The target was a bacterial NADAR family protein.

Target sequence: MVSGFQEESWRQVREQIVLCGNFQKFLQNPPLRSFLLQTGDRILVEANPYDRIWGIGMSKYQSGIQDPGNWRGLNLLGFALMQVRTMLRSLANQGDTGW

Starting nanobody, numbered sequentially along the chain: QVQLQESGGGLVQPGGSLRLSCAASGSIDPLDVMGWYRQDPGKGRELVALIFRVGLTIYAGSVKGRFTISRDNAKNTVYLEMSSLKPEDTAVYYCNAYRLPSPIDITEFWGQGTQVTVSS

In silico complex, binder last:
Amino acid sequence: MVSGFQEESWRQVREQIVLCGNFQKFLQNPPLRSFLLQTGDRILVEANPYDRIWGIGMSKYQSGIQDPGNWRGLNLLGFALMQVRTMLRSLANQGDTGW
Amino acid sequence: QVQLQESGGGLVQPGGSLRLSCAASGSIDPLDVMGWYRQDPGKGRELVALIFRVGLTIYAGSVKGRFTISRDNAKNTVYLEMSSLKPEDTAVYYCNAYRLPSPIDITEFWGQGTQVTVSS
């Protein structure tokens, strides 16, 4: 039943917009794509003291930044980039030349 | 589990059209991302098009304007309308999908592939 998802669907749309846009950005920019892939399986964090939706609401210089329990924000951008990284890995595994 | 079943491939003359379909079975909810990749023998696998559950699309530059991706969330099915086909579009086309329930819980699915041959 689709009507029961009304309150969450706007948030899901926002997250898919960011995922789609970042996937396209990294697909179209080989140096950025290579940099993102080189982060391996590390958890990516947007350390931005002023953004508690897309970042963690903390600067990279604050103590405790490595513990997600201390984060003051949702880190939606960091998590979207982890999803982009996984999707791009399939393309990287298919060869060095054939995009 | 989720299984992807492609159909619609075949042989077509340059300038012709084909419609690929890929139905996902074994999932109650619409998959978060569905799309198509293609691969020539001995070459890398290349993105063709992706479509997100909310309808956003991405196309490879080489197919933009000629191919149209769409999906039916109720049927968990993705379609690729290919027109103005060129010999360079000859490849095995693979259906691809993702389930993305969380940033660290990502499941990728692939179909078996369907051959598209644009003749000469």

Every structure and binding outcome here was computed, and none was measured.

## Variant 1

The swap I58→L changed a CDR2 residue that rested against C20, F23 and Q24 on a target helix. It was predicted to be harmless, and the starting design remained the template. Leucine left C20 but kept the other two partners, so an aliphatic side chain of equal size apparently served as well.

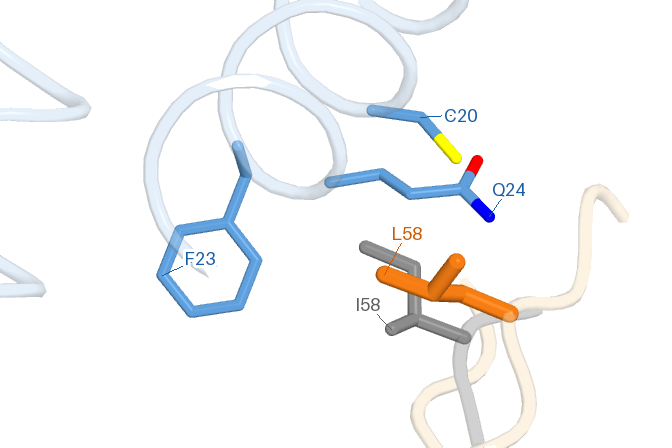
I58→L beside target C20, F23 and Q24, with the old side chain gray, the new one orange and target residues blue. These views use one predicted model apiece and draw its polar contacts as dashes; a bond that most other predictions lack is treated as absent in the text.

## Variant 2

L56→V/P103→N altered both CDR2, where L56 touched target I17 and C20, and CDR3, where P103 met target F79. The pair was predicted to be very harmful, leaving no reliable bound arrangement. A shorter side chain at 56 and a polar one at 103 may each have weakened a hydrophobic contact.

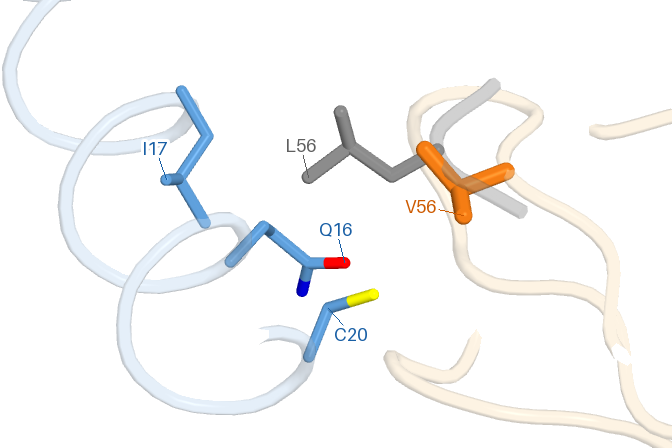
L56→V with target Q16, I17 and C20.

## Variant 3

I58→L returned in I58→L/Y98→G, which also stripped away the CDR3 tyrosine lying against target M87. The prediction was severe harm, and the nanobody could not be placed with confidence. Since I58→L alone had been tolerated, glycine was the likely cause, leaving M87 uncovered and perhaps loosening the loop.

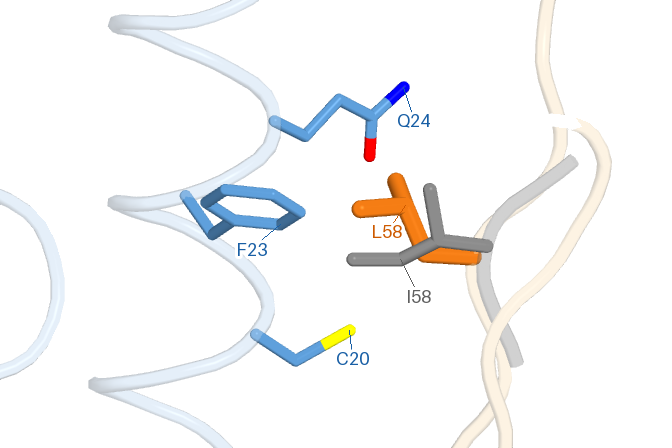
I58→L with target C20, F23 and Q24.

## Variant 4

L56→A/I58→V shortened the two CDR2 side chains spanning target I17, C20, F23 and Q24. This was predicted to be harmful. A56 reached only C20, while V58 kept F23 and Q24. Framework L47 gained a contact with target F23, but that apparently did not make up for the lost hydrophobic surface.

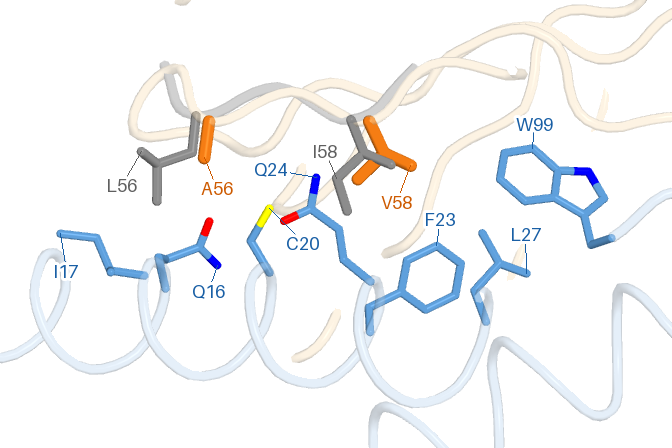
L56→A/I58→V with target Q16, I17, C20, F23, Q24, L27 and W99.

## Variant 5

L56→Y/I58→M put longer side chains over the same target stretch, from I17 to Q24. These too were predicted to be harmful. The nanobody shifted: Y56 touched only C20, and M58 met F23, Q24 and W99. Binder L47 gained target L91 and W99, while binder F52 traded target Q16 for F23. Both this pair and the last lost I17, suggesting that leucine at 56 had the right shape to reach it.

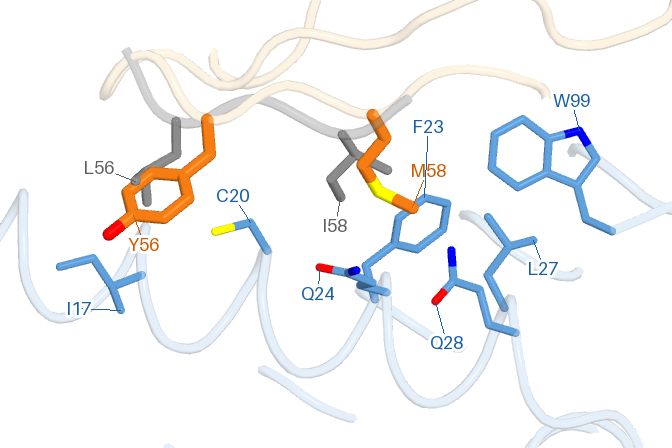
L56→Y/I58→M with target I17, C20, F23, Q24, L27, Q28 and W99.

## Variant 6

R53→K/E108→I replaced a CDR2 arginine with a backbone hydrogen bond to target Q16 and a CDR3 glutamate hydrogen-bonded to target S90. Predicted to be helpful, the pair became the template. K53 kept the backbone bond, and I108 settled against T86 and S90. Binder W110 now hydrogen-bonded to S90, and binder S102 formed a backbone hydrogen bond with target Q83. Isoleucine plausibly covered the helix without burying a charge, although neither swap was tried alone.

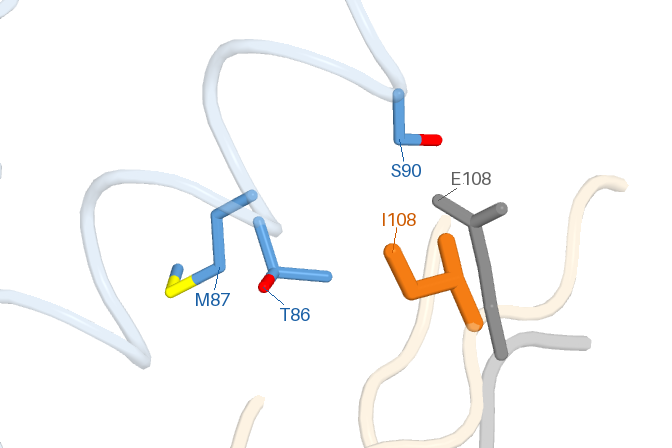
E108→I with target T86, M87 and S90.

## Variant 7

F52→L/L56→D/Y98→W changed three hydrophobic contacts. In CDR2, F52 lay against target Q16, L19 and C20, and L56 against Q16, I17 and C20; in CDR3, Y98 touched target M87. Together the swaps were predicted to be very harmful, and no dependable complex emerged. The lost ring, the charge beside I17 or the bulk of tryptophan could each have been responsible.

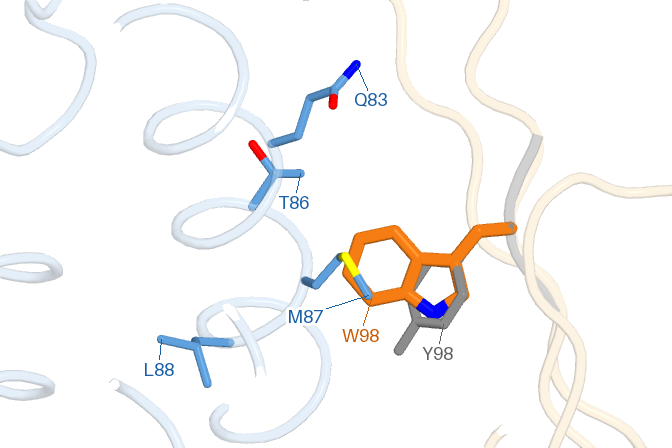
Y98→W with target Q83, T86, M87 and L88, the variant overlaid on the earlier design's pose.

## Variant 8

F52→Y added a hydroxyl to the ring nestled among target Q16, L19 and C20. That one group was predicted to be very harmful, and the binding mode became uncertain. The site probably lacked either room or a hydrogen-bond partner for it.

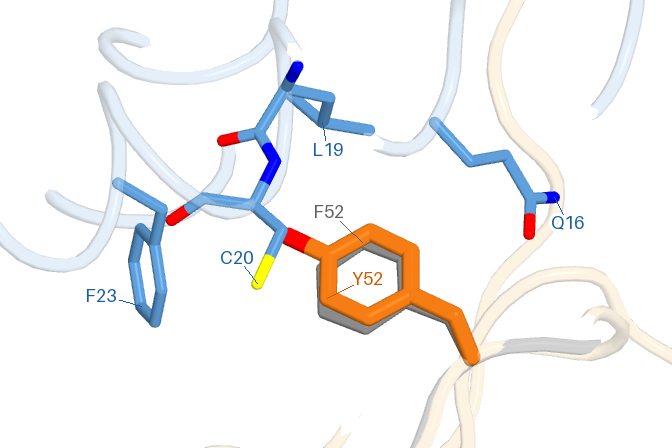
F52→Y with target Q16, L19, C20 and F23, the variant overlaid on the earlier design's pose.

## Variant 9

In I58→L/L100→S/P103→Y, the outgoing residues touched target C20 and Q24 (I58), Q83 (L100, in CDR3) and F79 (P103). The combination was predicted to be helpful, and all three swaps entered the template. Y103 hydrogen-bonded to target E15 and lay against L76 and F79, L58 added F23, and S100 only grazed Q83. Binder I108 gained target M87, while S102 lost its bond to Q83. The broad tyrosine ring offered a plausible explanation, but its share could not be isolated.

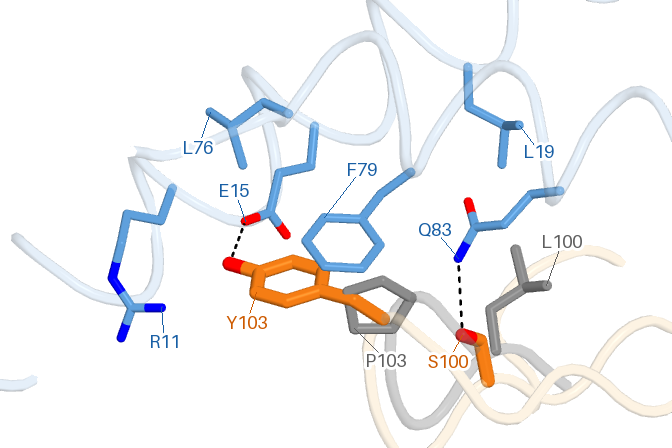
L100→S/P103→Y with target R11, E15, L19, L76, F79 and Q83.

## Variant 10

I106→L rearranged the branching of a CDR3 side chain that sat on target Q83 and T86. Harm was predicted. Leucine kept both partners and added M87, so the contacts did not explain the result; β-branched isoleucine may have supported the loop's shape better.

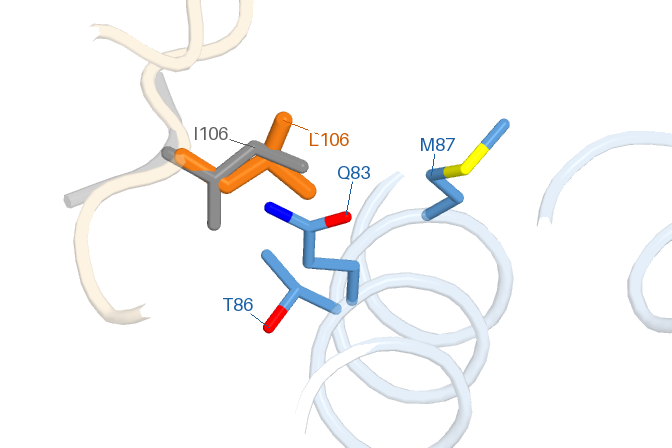
I106→L with target Q83, T86 and M87.

## Variant 11

I108→H brought a polar ring to the position covering target T86, M87 and S90. The swap was predicted to be harmful. Histidine retained only S90, although binder I106 picked up M87. This patch seemed to prefer an aliphatic partner, consistent with the earlier move away from glutamate.

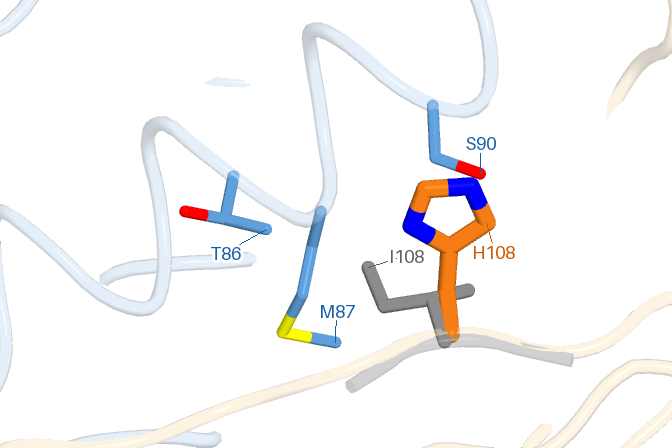
I108→H with target T86, M87 and S90.

## Variant 12

L31→P/Y103→R/I106→L involved a CDR1 leucine with no lasting target contact, the tyrosine spanning target E15, L76 and F79, and the isoleucine on target Q83 and T86. The trio was predicted to be harmful. P31 likewise made no steady contact. R103 formed a salt bridge with E15 and a backbone hydrogen bond with Q83, keeping L76 and F79. L106 again reached target M87, which binder I108 lost. I106→L might have accounted for the decline, and the salt bridge did not rescue it.

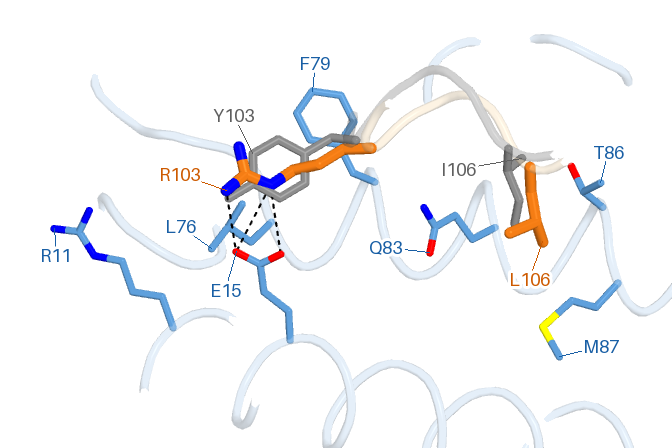
Y103→R/I106→L with target R11, E15, L76, F79, Q83, T86 and M87.

## Variant 13

D32→Y/Y103→R replaced a CDR1 aspartate that had a backbone hydrogen bond with target Q16, along with the tyrosine at target E15, L76 and F79. The predicted harm was large. Y32 touched Q16 without that bond, while R103 again paired with E15 and met L76 and F79. Losing the bond may have mattered, although arginine could have shared the blame.

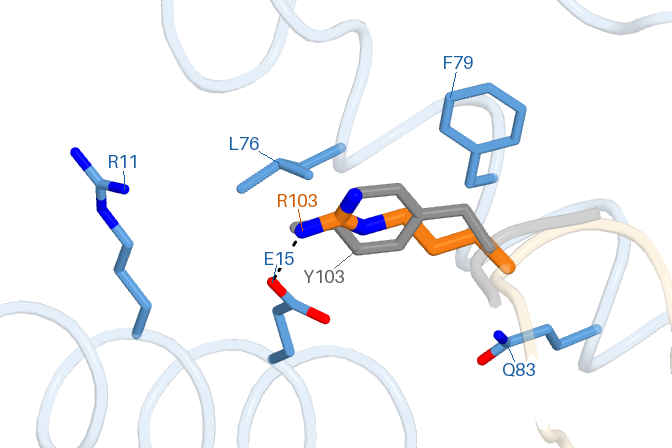
Y103→R with target R11, E15, L76, F79 and Q83.

## Variant 14

L58→F/S102→T/I106→Y enlarged three side chains. L58 touched target C20, F23 and Q24, S102 had no stable partner, and I106 touched target Q83 and T86. The set was predicted to be very harmful and gave no trustworthy docked structure. Either new ring might have crowded a site suited to an aliphatic residue.

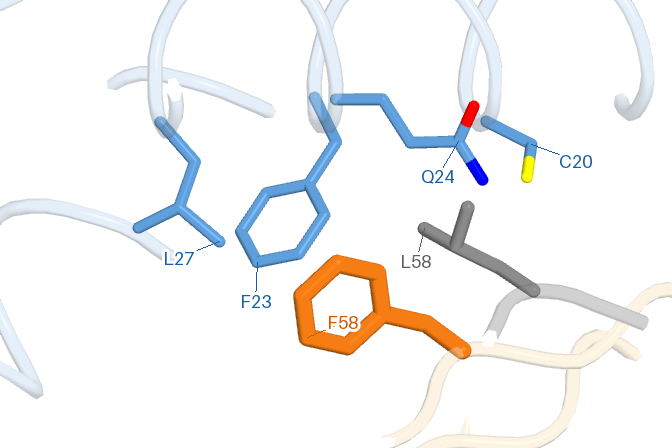
L58→F with target C20, F23, Q24 and L27.

## Variant 15

F52→L, this time alone, removed the ring contacting target Q16, L19 and C20. It was predicted to be very harmful, with the nanobody's placement left unresolved. Hydrophobicity alone seemed insufficient here, and this swap could have explained variant 7 by itself.

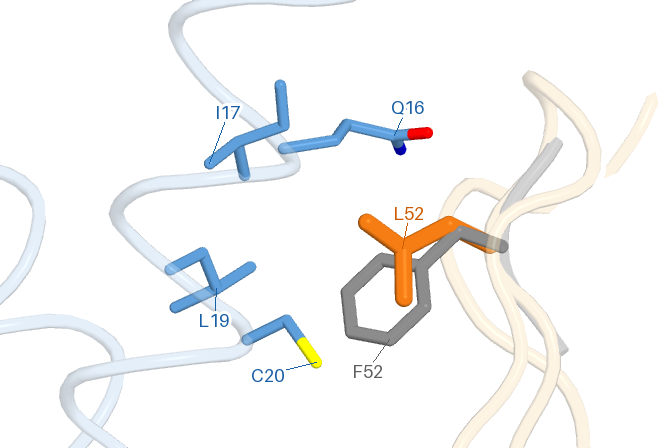
F52→L with target Q16, I17, L19 and C20, the variant overlaid on the earlier design's pose.

## Variant 16

Y98→L exchanged the ring against target M87 for a smaller aliphatic group. The swap was predicted to be helpful and joined the template. L98 kept M87, binder S100 drew closer to target Q83, and binder Y103 gained target I43 and M82, though a backbone hydrogen bond between framework G44 and target D96 disappeared. Leucine probably let CDR3 settle more snugly while still covering M87, as glycine could not.

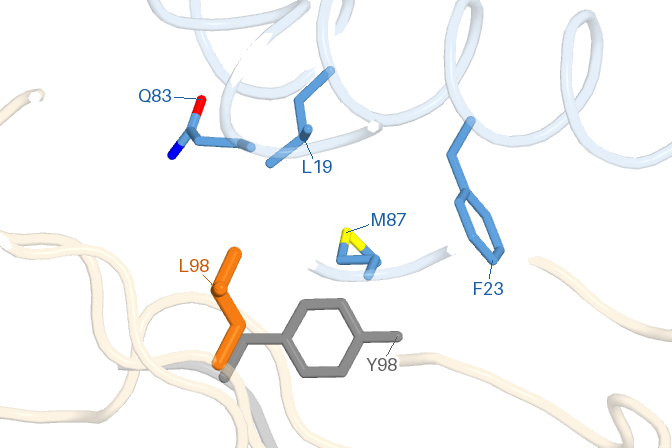
Y98→L with target L19, F23, Q83 and M87.

## Variant 17

F52→I/L98→Y replaced the ring at target Q16, L19 and C20 and restored tyrosine in place of the leucine at target M87. The predicted effect was very harmful, and no convincing complex formed. Earlier templates had docked with Y98, so isoleucine at 52 was the likelier cause.

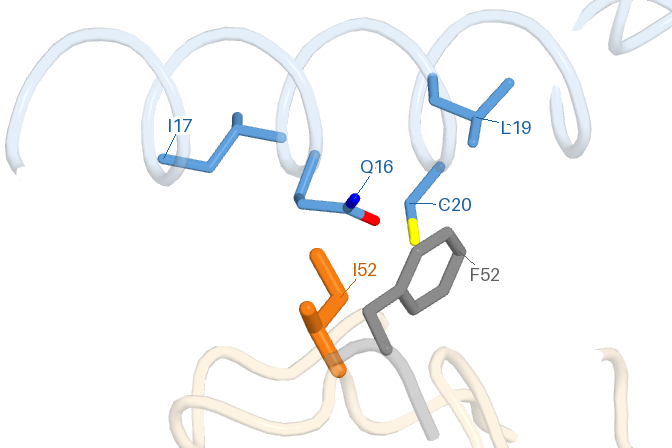
F52→I with target Q16, I17, L19 and C20.

## Variant 18

L56→S/S102→T/I108→T placed hydroxyl side chains at three sites. L56 touched target Q16 and I17, S102 brushed target F79, and I108 covered target T86, M87 and S90. The swaps were predicted to be very harmful, leaving the bound position in doubt. Smaller polar residues at 56 and 108 probably weakened both hydrophobic patches at once.

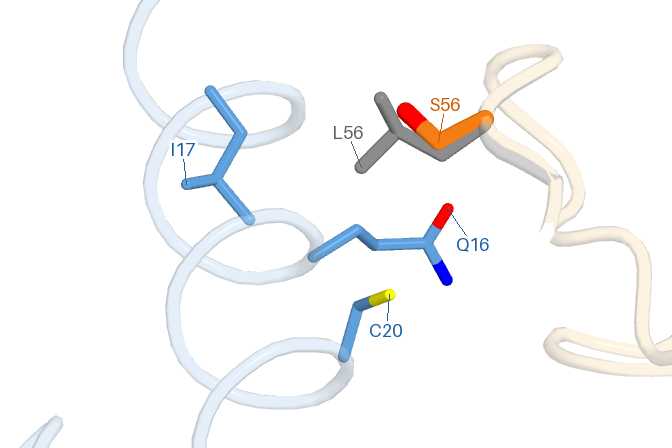
L56→S with target Q16, I17 and C20, the variant overlaid on the earlier design's pose.

## The resulting design

Variant 16 was the best overall, carrying R53→K/I58→L/Y98→L/L100→S/P103→Y/E108→I. It was predicted to be a large improvement on the start, with a confidently modelled interface.

Final sequence: QVQLQESGGGLVQPGGSLRLSCAASGSIDPLDVMGWYRQDPGKGRELVALIFKVGLTLYAGSVKGRFTISRDNAKNTVYLEMSSLKPEDTAVYYCNALRSPSYIDITIFWGQGTQVTVSS

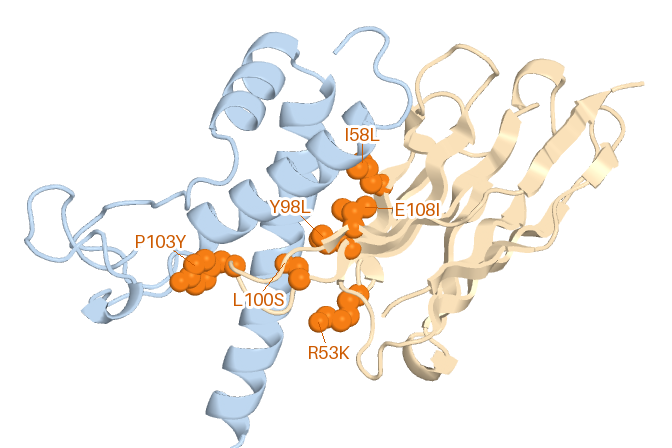
The final complex, with the target pale blue, the binder pale orange and side chains differing from the start as orange spheres.

The predictions favored hydrophobic side chains closely fitted to two helical stretches of the target. Along target Q16 to Q24, CDR2 did best with phenylalanine at 52, leucine at 56 and leucine or isoleucine at 58, while binder D32, K53 and V54 made backbone hydrogen bonds with Q16. Along target F79 to S90, the favored CDR3 had leucine at 98 and isoleucine at 106 and 108, plus tyrosine at 103 and serine at 100, which arrived together and were never tested singly. Framework Y37, Q39, R45 and W110, never varied, completed the interface around target S90 to Q94.

The predictions argued most strongly against replacing binder F52, even with tyrosine. They also disfavored leucine at 106, polar residues at 108, and combinations that changed L56 or D32, put glycine at 98 or arginine at 103, or added rings at 58 and 106. An extra contact or salt bridge was no guarantee of better predicted binding.